Editing a nanobody against a Geotalea uraniireducens protein

The target is the plasmid stabilization system protein of Geotalea uraniireducens.

Target sequence: MNKSMKIRFFPSAEAELQDAVNYFNSQCEGLGFEFAAEIQRTIERIISNPEAWTKLSVYCHRCRTKRFPHAVIYYIENNLLFVVSIMHMKREPNSWRTYLPPHKQ

Starting nanobody, numbered sequentially along the chain: QVQLQESGGGLVQAGGSLRLSCTVSGRTPSNFSLGWFRQAAGKGREFVAAMSWSGGSTYHTDSVKGRFTISKDSAKNTMYLQMNSLKPEDTAVYYCAHGRGSIFLTSERYYDNWGQGTQVTVSS

A model of the two together, with the target as the first chain:
Amino acid sequence: MNKSMKIRFFPSAEAELQDAVNYFNSQCEGLGFEFAAEIQRTIERIISNPEAWTKLSVYCHRCRTKRFPHAVIYYIENNLLFVVSIMHMKREPNSWRTYLPPHKQ
Amino acid sequence: QVQLQESGGGLVQAGGSLRLSCTVSGRTPSNFSLGWFRQAAGKGREFVAAMSWSGGSTYHTDSVKGRFTISKDSAKNTMYLQMNSLKPEDTAVYYCAHGRGSIFLTSERYYDNWGQGTQVTVSS
């Protein structure tokens, strides 16, 4: 059903993923690339069942990774999956809202 | 709309070198990723390498690491893939791709715009 959905990262999510990859690689060689692979698997779970995951607002959902303390914050519009944040679960729970325009917060 | 044009493919003997070019035109965001993918006959597209355009970070798949080098010429809006020590297994159609994801996310689904491809054939 949603197997051809295109994916767009917000600049915030791009930066957060880059920072996490750098951080994990600095802790253990290659671990950051394992983290990126886990993010890809998490996005595949989202695409397979986009409405199955915790609803945070009118538009946004959260899907947790299985192997890391991170979650993908996302919304779907016009068959596009927008990745708003790659968020460590210990961060302030609503920090991702500032990445969105007011009408999507 | 972003448009991509590859060039530089051809026939080369094993151990040889080629340089592929990908020229970007049309409207682009200030921050984007360009990637090289390849598709061998009867197979799906596979990730080869990518770069973050403004940041300059690069990432290569393990099978080409040390042999292929990705670079750019900002003045020409052109990305290059220098391919050294070519092997018959490198034979494929090579595609340039433009996306707004991370260079570490290697599936084609993270790339929105694609060139038409350029054939690279490596003979033994």

Every structure and binding outcome described here comes from computation rather than experiment.

The first round makes the edit L105W in the binder's CDR3, where leucine rests against target F9, L17, A36 and Q40. In this variant, the binder's predicted hold on the target is weaker, and the starting design remains the incumbent. Tryptophan keeps most of these partners but trades A36 for I39, while neighbouring loop contacts rearrange. The larger ring probably fits awkwardly in the loop as it stands.

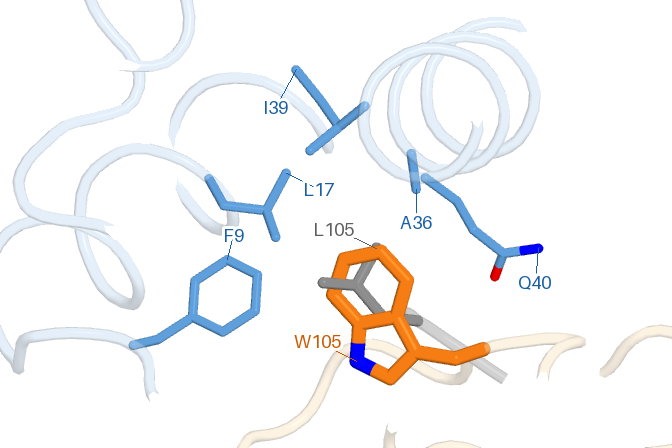
L105W beside target F9, L17, A36, I39 and Q40, with the old side chain in gray, the new in orange and target residues in blue. The close-ups each come from a single predicted structure, whose polar contacts are dashed; a bond that most other predictions lack is treated as absent in the text.

The edit Y59L replaces a CDR2 tyrosine that lies against target F33. Of the incumbent and the variant, the better predicted binder is the variant, so Y59L is carried forward. Leucine still meets F33, and nearby binder S57 gains a hydrogen bond to target Q18. A smaller hydrophobic side chain may let CDR2 settle more comfortably.

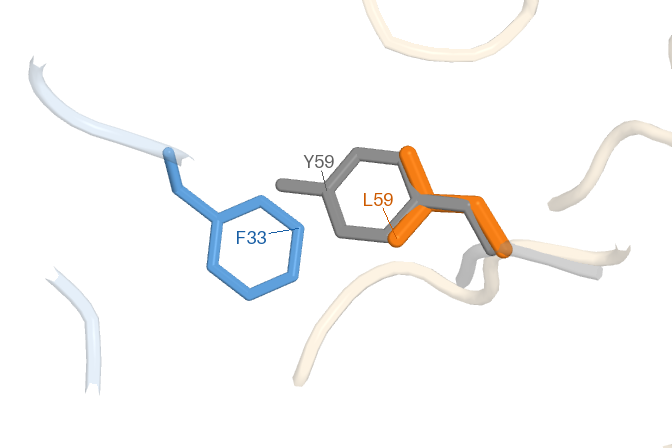
Y59L beside target F33.

The next round pairs S33A, at a CDR1 serine that grazes target E14, with Y110I, at a CDR3 tyrosine touching target I7, Q40 and I43. Given these edits, expected binding is essentially unaltered, and neither is kept. Alanine has no stable partner, and isoleucine retains only I7. New backbone hydrogen bonds from binder R109 and Y111 to the target's N-terminal segment may offset the lost packing.

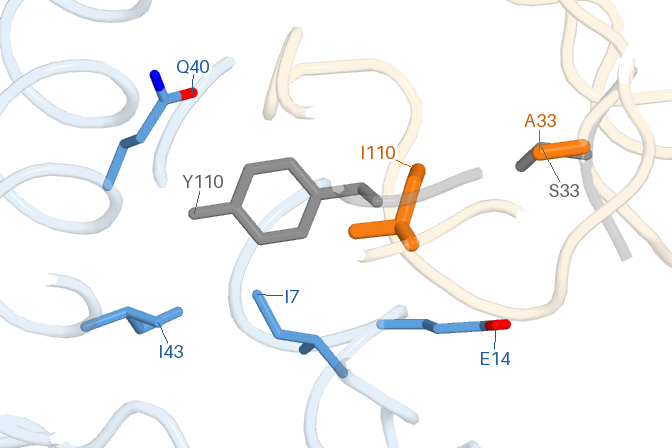
S33A and Y110I with target I7, E14, Q40 and I43.

R100I and F104L are tried together in CDR3. Binder R100 lies against the like-charged target R8 and shares a backbone hydrogen bond with F9, while binder F104 covers target Q18, V21 and F33. Following these edits, the nanobody is predicted to bind far more weakly, and the incumbent stands. The pose shifts, both new side chains merely brush the target, and binder D112 loses its salt bridge to R8. Losing the aromatic ring is a plausible cause, although the edits are not separated here.

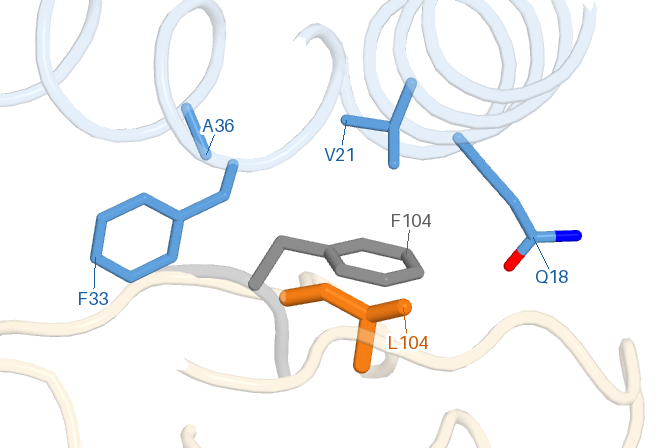
F104L with target Q18, V21, F33 and A36.

G101R alters a CDR3 glycine that makes only glancing contact with target F9 and E14. With this edit, the modelled complex seems far more loosely bound, and glycine stays. No reliable pose emerges. The loop may have no room for a large side chain here, or may need a backbone conformation that glycine adopts most easily.

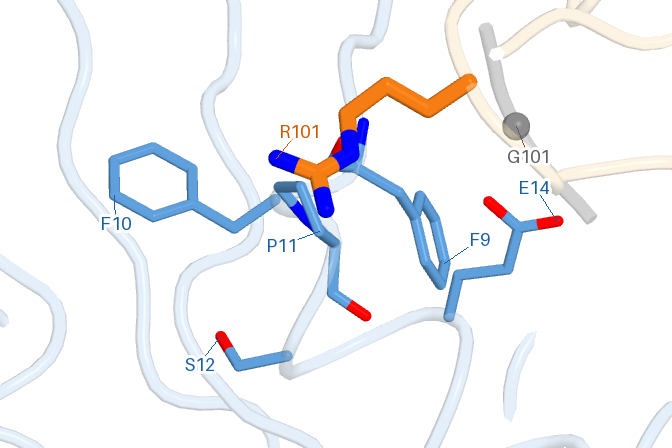
The G101R variant laid onto the earlier design's pose, near target F9, F10, P11, S12 and E14.

R109W replaces a CDR3 arginine that touches target I7 and forms a salt bridge with E44. The prediction flags this variant as probably looser than the incumbent, and it is set aside. Tryptophan contacts target I47 instead, a hydrophobic gain that apparently fails to repay the loss of arginine's polar interactions.

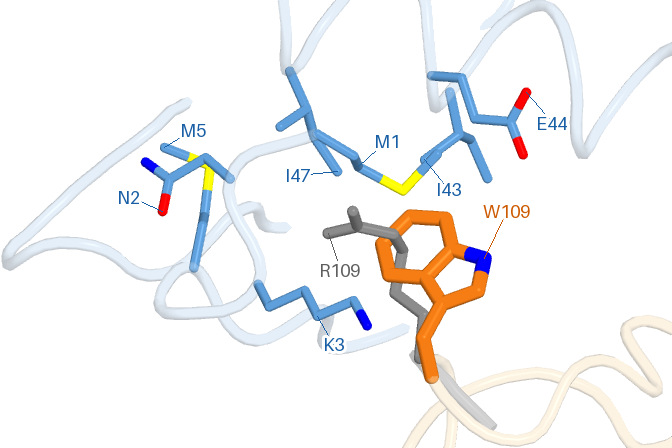
R109W among target N2, K3, M5, I43, E44 and I47.

R109A shortens the same arginine, the partner of target I7 and E44, to a methyl group. In this variant, the computed hold on the target is weaker, so R109 remains. Alanine makes no lasting contact. Since both a large and a small nonpolar replacement fall short, arginine's combination of reach and polarity seems to matter.

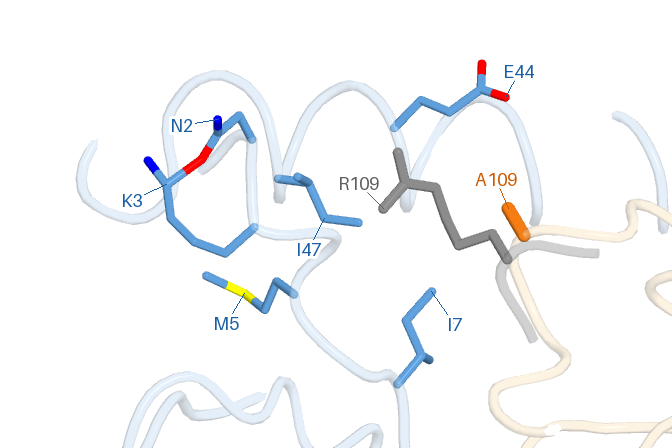
R109A among target N2, K3, M5, I7, E44 and I47.

Another round combines S102F, at a CDR3 serine resting on target L17, with F104T, at the ring that meets target Q18, V21 and F33. Between this variant and the incumbent, the better predicted binder is by far the incumbent, which is retained. The variant cannot be placed with confidence. Crowding at position 102, lost hydrophobic cover at 104, or both could be responsible.

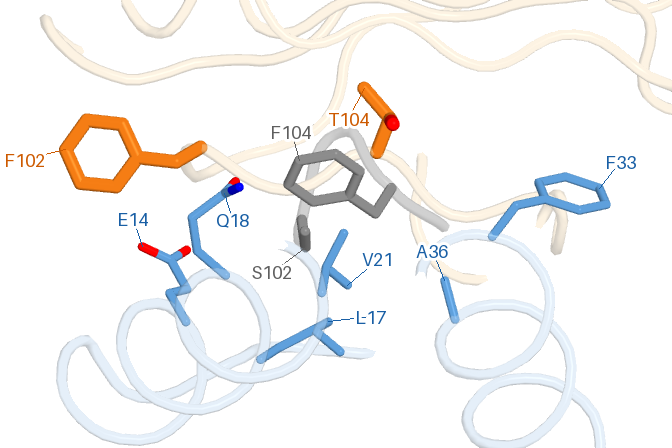
S102F and F104T with target E14, L17, Q18, V21, F33 and A36.

Y110I is now made alone, at the tyrosine spanning target I7, Q40 and I43. Given this edit, binding is expected to be about the same, and the incumbent is unchanged. Isoleucine again reaches only I7, while binder T106 gains a backbone hydrogen bond to Q40 and binder R109 bonds to the backbone of target N2 and M5. The tyrosine thus appears dispensable when another hydrophobic residue takes its place.

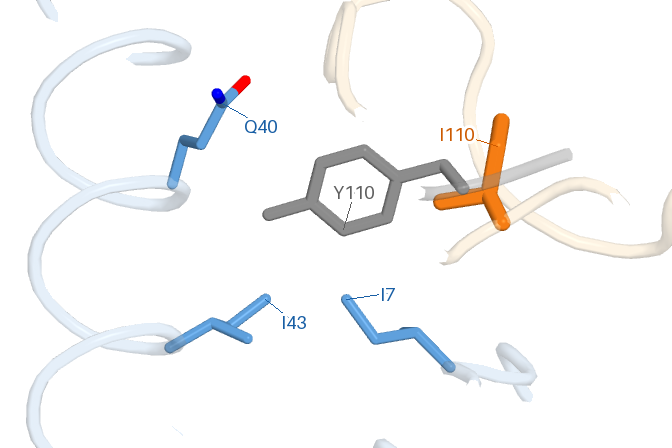
Y110I beside target I7, Q40 and I43.

S57T and T106A change a CDR2 serine that hydrogen bonds to target Q18 and a CDR3 threonine that skims target Q40. Following these edits, the nanobody binds much more weakly in the prediction, and both are discarded. In a shifted pose, binder T57 meets target F33 instead of Q18, the backbone of binder A106 bonds to Q40, and binder R100 loses its contacts with target R8 and F9. The rearrangement probably costs more than it returns, but neither edit can be blamed alone.

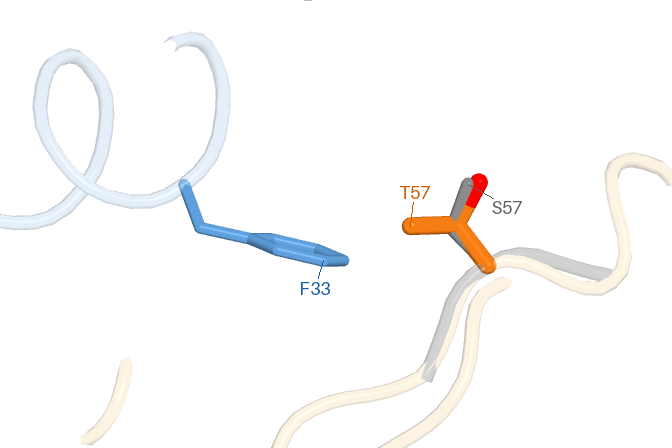
S57T beside target F33, with the old binder laid onto the new pose.

Y110D puts aspartate where the binder's tyrosine lies across target I7, Q40 and I43. With this edit, the computed complex appears much more loosely bound, and the incumbent holds. There is no dependable pose to inspect. Because isoleucine is tolerated here, the likely difficulty is the cost of stripping water from a carboxylate beside the target's nonpolar side chains.

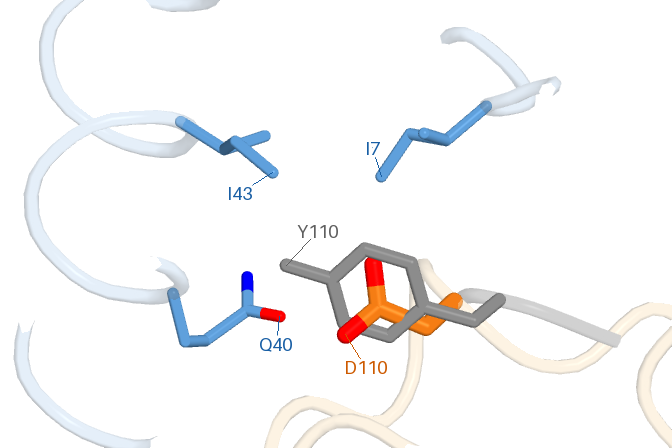
Y110D beside target I7, Q40 and I43.

S107R and Y110F come together in CDR3. The serine bonds through its backbone to target Q40, and the tyrosine touches target I7, Q40 and I43. The prediction marks the pair as probably tighter than the incumbent, and both edits are adopted. Binder R107 keeps the backbone bond, lies along Q40 and forms a salt bridge with target E44, despite approaching the like-charged R41. Phenylalanine preserves the tyrosine's contacts. The salt bridge is an attractive explanation, though neither edit is tested alone.

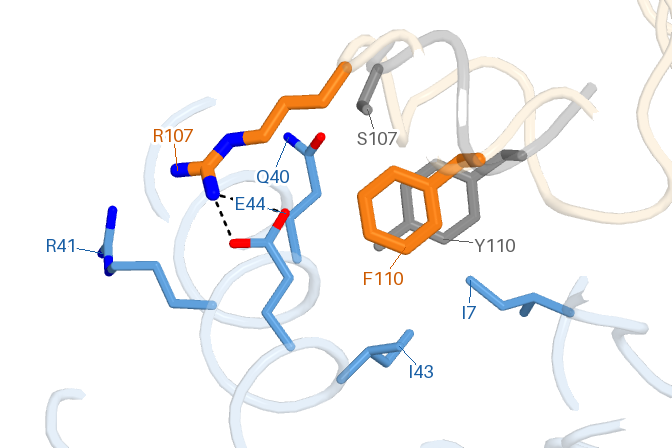
S107R and Y110F with target I7, Q40, R41, I43 and E44.

F104R exchanges the binder's ring over target Q18, V21 and F33 for a charged side chain. In this variant, the modelled hold on the target is weaker, and phenylalanine is kept. Arginine finds no steady partner, and binder L105 loses touch with target L17. This largely nonpolar patch probably offers a charge little in exchange for the lost aromatic packing.

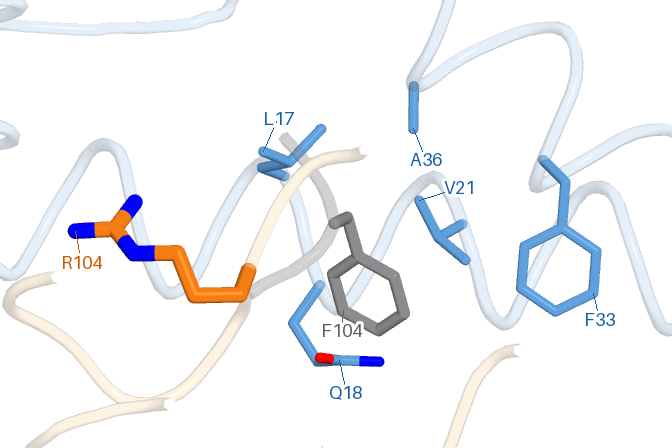
F104R with target L17, Q18, V21, F33 and A36.

R109E reverses the charge of an arginine that, in the present incumbent, touches target I47 and hydrogen bonds to the backbone of K3 and M5. Of the two designs, the incumbent is predicted to bind better, and it stays. Glutamate sits near target E44 and cannot donate those hydrogen bonds. Repulsion may contribute, but the loss of arginine's polar contacts is what all the replacements here share.

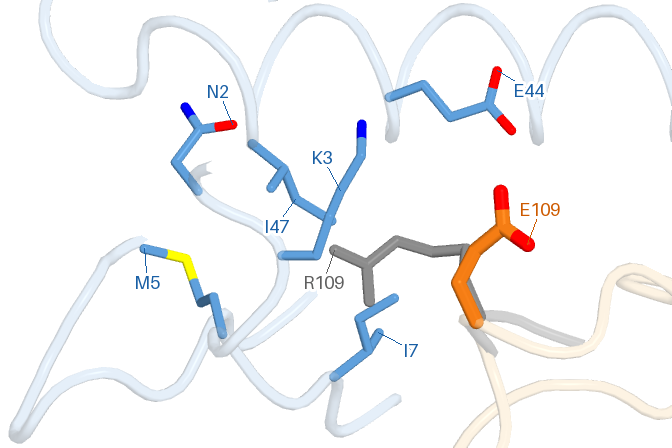
R109E among target N2, K3, M5, I7, E44 and I47.

I103V is next combined with L105W. Binder I103 has no consistent contact, whereas L105 touches target F9, L17 and Q40. Given this pair, expected binding is improved, and the variant becomes the incumbent. The pose shifts, bringing valine against target V21 and A36 and tryptophan against L17 and Q40. Binder R100 moves away from target R8 and meets E14. Since L105W alone fares worse in the starting design, its effect seems to depend on context, perhaps the smaller neighbour or the edits adopted in between.

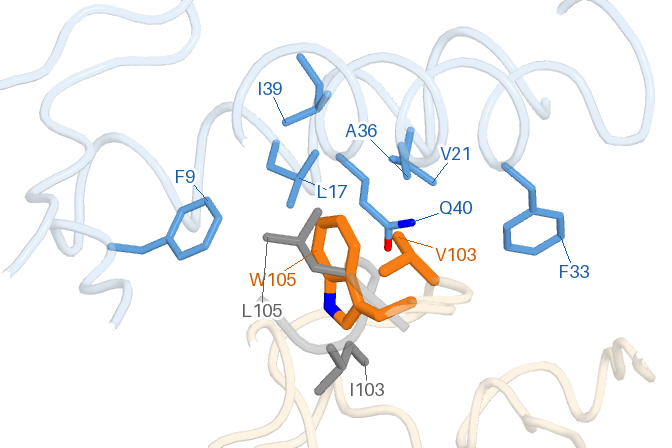
I103V and L105W with target F9, L17, V21, F33, A36, I39 and Q40.

L59Y restores the original CDR2 tyrosine, at a position where leucine no longer steadily touches the target. Following this reversal, the nanobody is predicted to bind more weakly, so leucine stays. Tyrosine regains target F33, but binder V103 loses target A36 and binder N31 loses target Q18. Leucine is thus preferred in both settings, possibly because the larger ring disturbs how the other loops sit.

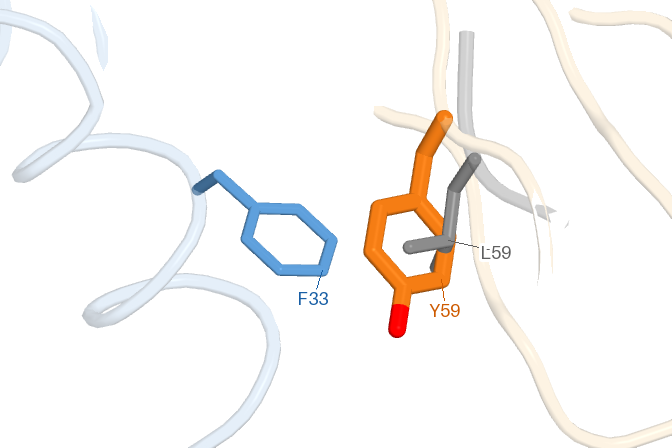
L59Y beside target F33.

G101E adds an acidic side chain to the CDR3 glycine, which now lightly brushes target Q18. With this edit, the modelled complex seems far more loosely bound, and the incumbent is kept. Glutamate gains no stable partner, and the modest contact changes elsewhere do not explain so large a loss. Together with G101R, the result suggests a constraint of space or backbone shape rather than a preference for either charge.

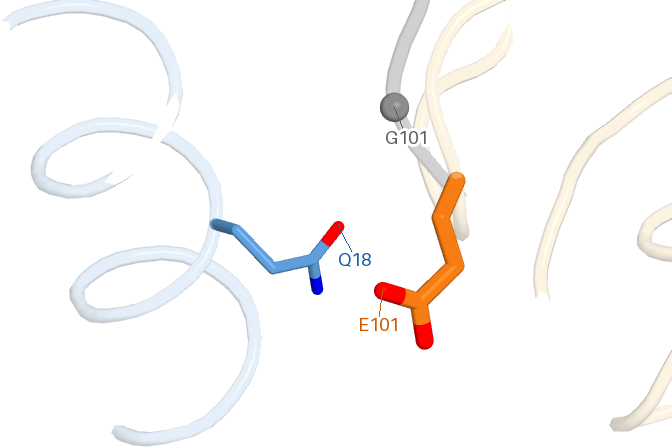
G101E beside target Q18.

R100I is then tried alone, at an arginine that now lies against target E14 and forms a salt bridge with it. The prediction flags this variant as probably tighter than the incumbent, and the edit is adopted. Isoleucine keeps contact with E14 and adds target F9. Nonpolar packing on that ring may be worth more than a salt bridge that competes with water. The earlier loss with R100I therefore probably reflects its companion F104L or the different background.

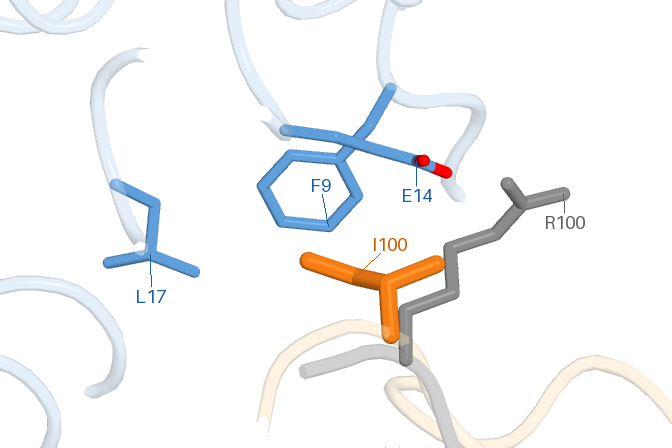
R100I with target F9, E14 and L17.

The best design overall carries Y59L, R100I, I103V, L105W, S107R and Y110F. It is predicted to bind far better than the starting nanobody, and its interface is modelled with confidence.

Final sequence: QVQLQESGGGLVQAGGSLRLSCTVSGRTPSNFSLGWFRQAAGKGREFVAAMSWSGGSTLHTDSVKGRFTISKDSAKNTMYLQMNSLKPEDTAVYYCAHGIGSVFWTRERFYDNWGQGTQVTVSS

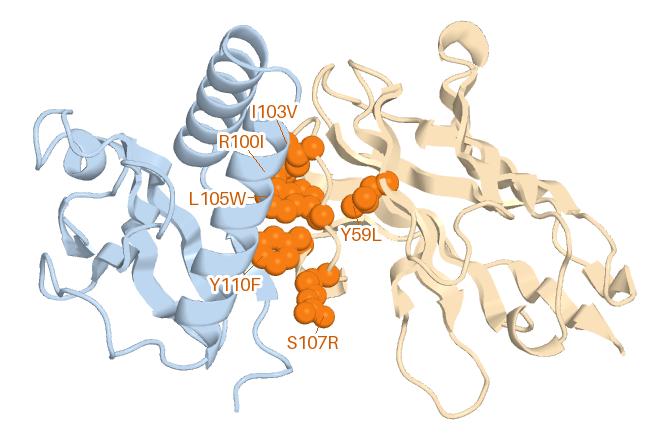
The whole final complex, with the target in pale blue, the binder in pale orange and the side chains that differ from the start as orange spheres.

Against this target, the predictions favor a CDR3 that spreads hydrophobic side chains over the helices and adjoining strand. Binder I100 meets target F9, V103 meets target V21 and A36, F104 meets target F33, and W105 meets target L17 and Q40. Position 104 does best as phenylalanine, and tryptophan at 105 is supported only alongside V103 in the later design. Position 110, facing target I7 and I43, calls for a hydrophobic residue but not necessarily an aromatic one.

Around this core, the predictions favor arginine at binder 109, which ends up bonding to the backbone of target N2, K3 and M5. Binder T106 and R107 engage target Q40, although their individual contributions are untested and the R107 salt bridge is absent from the final model. In CDR2, leucine is preferred to tyrosine at 59. The changes to avoid, on this computed evidence, are large or charged replacements for G101, loss of the ring at 104, loss of arginine at 109 and an acidic residue at 110.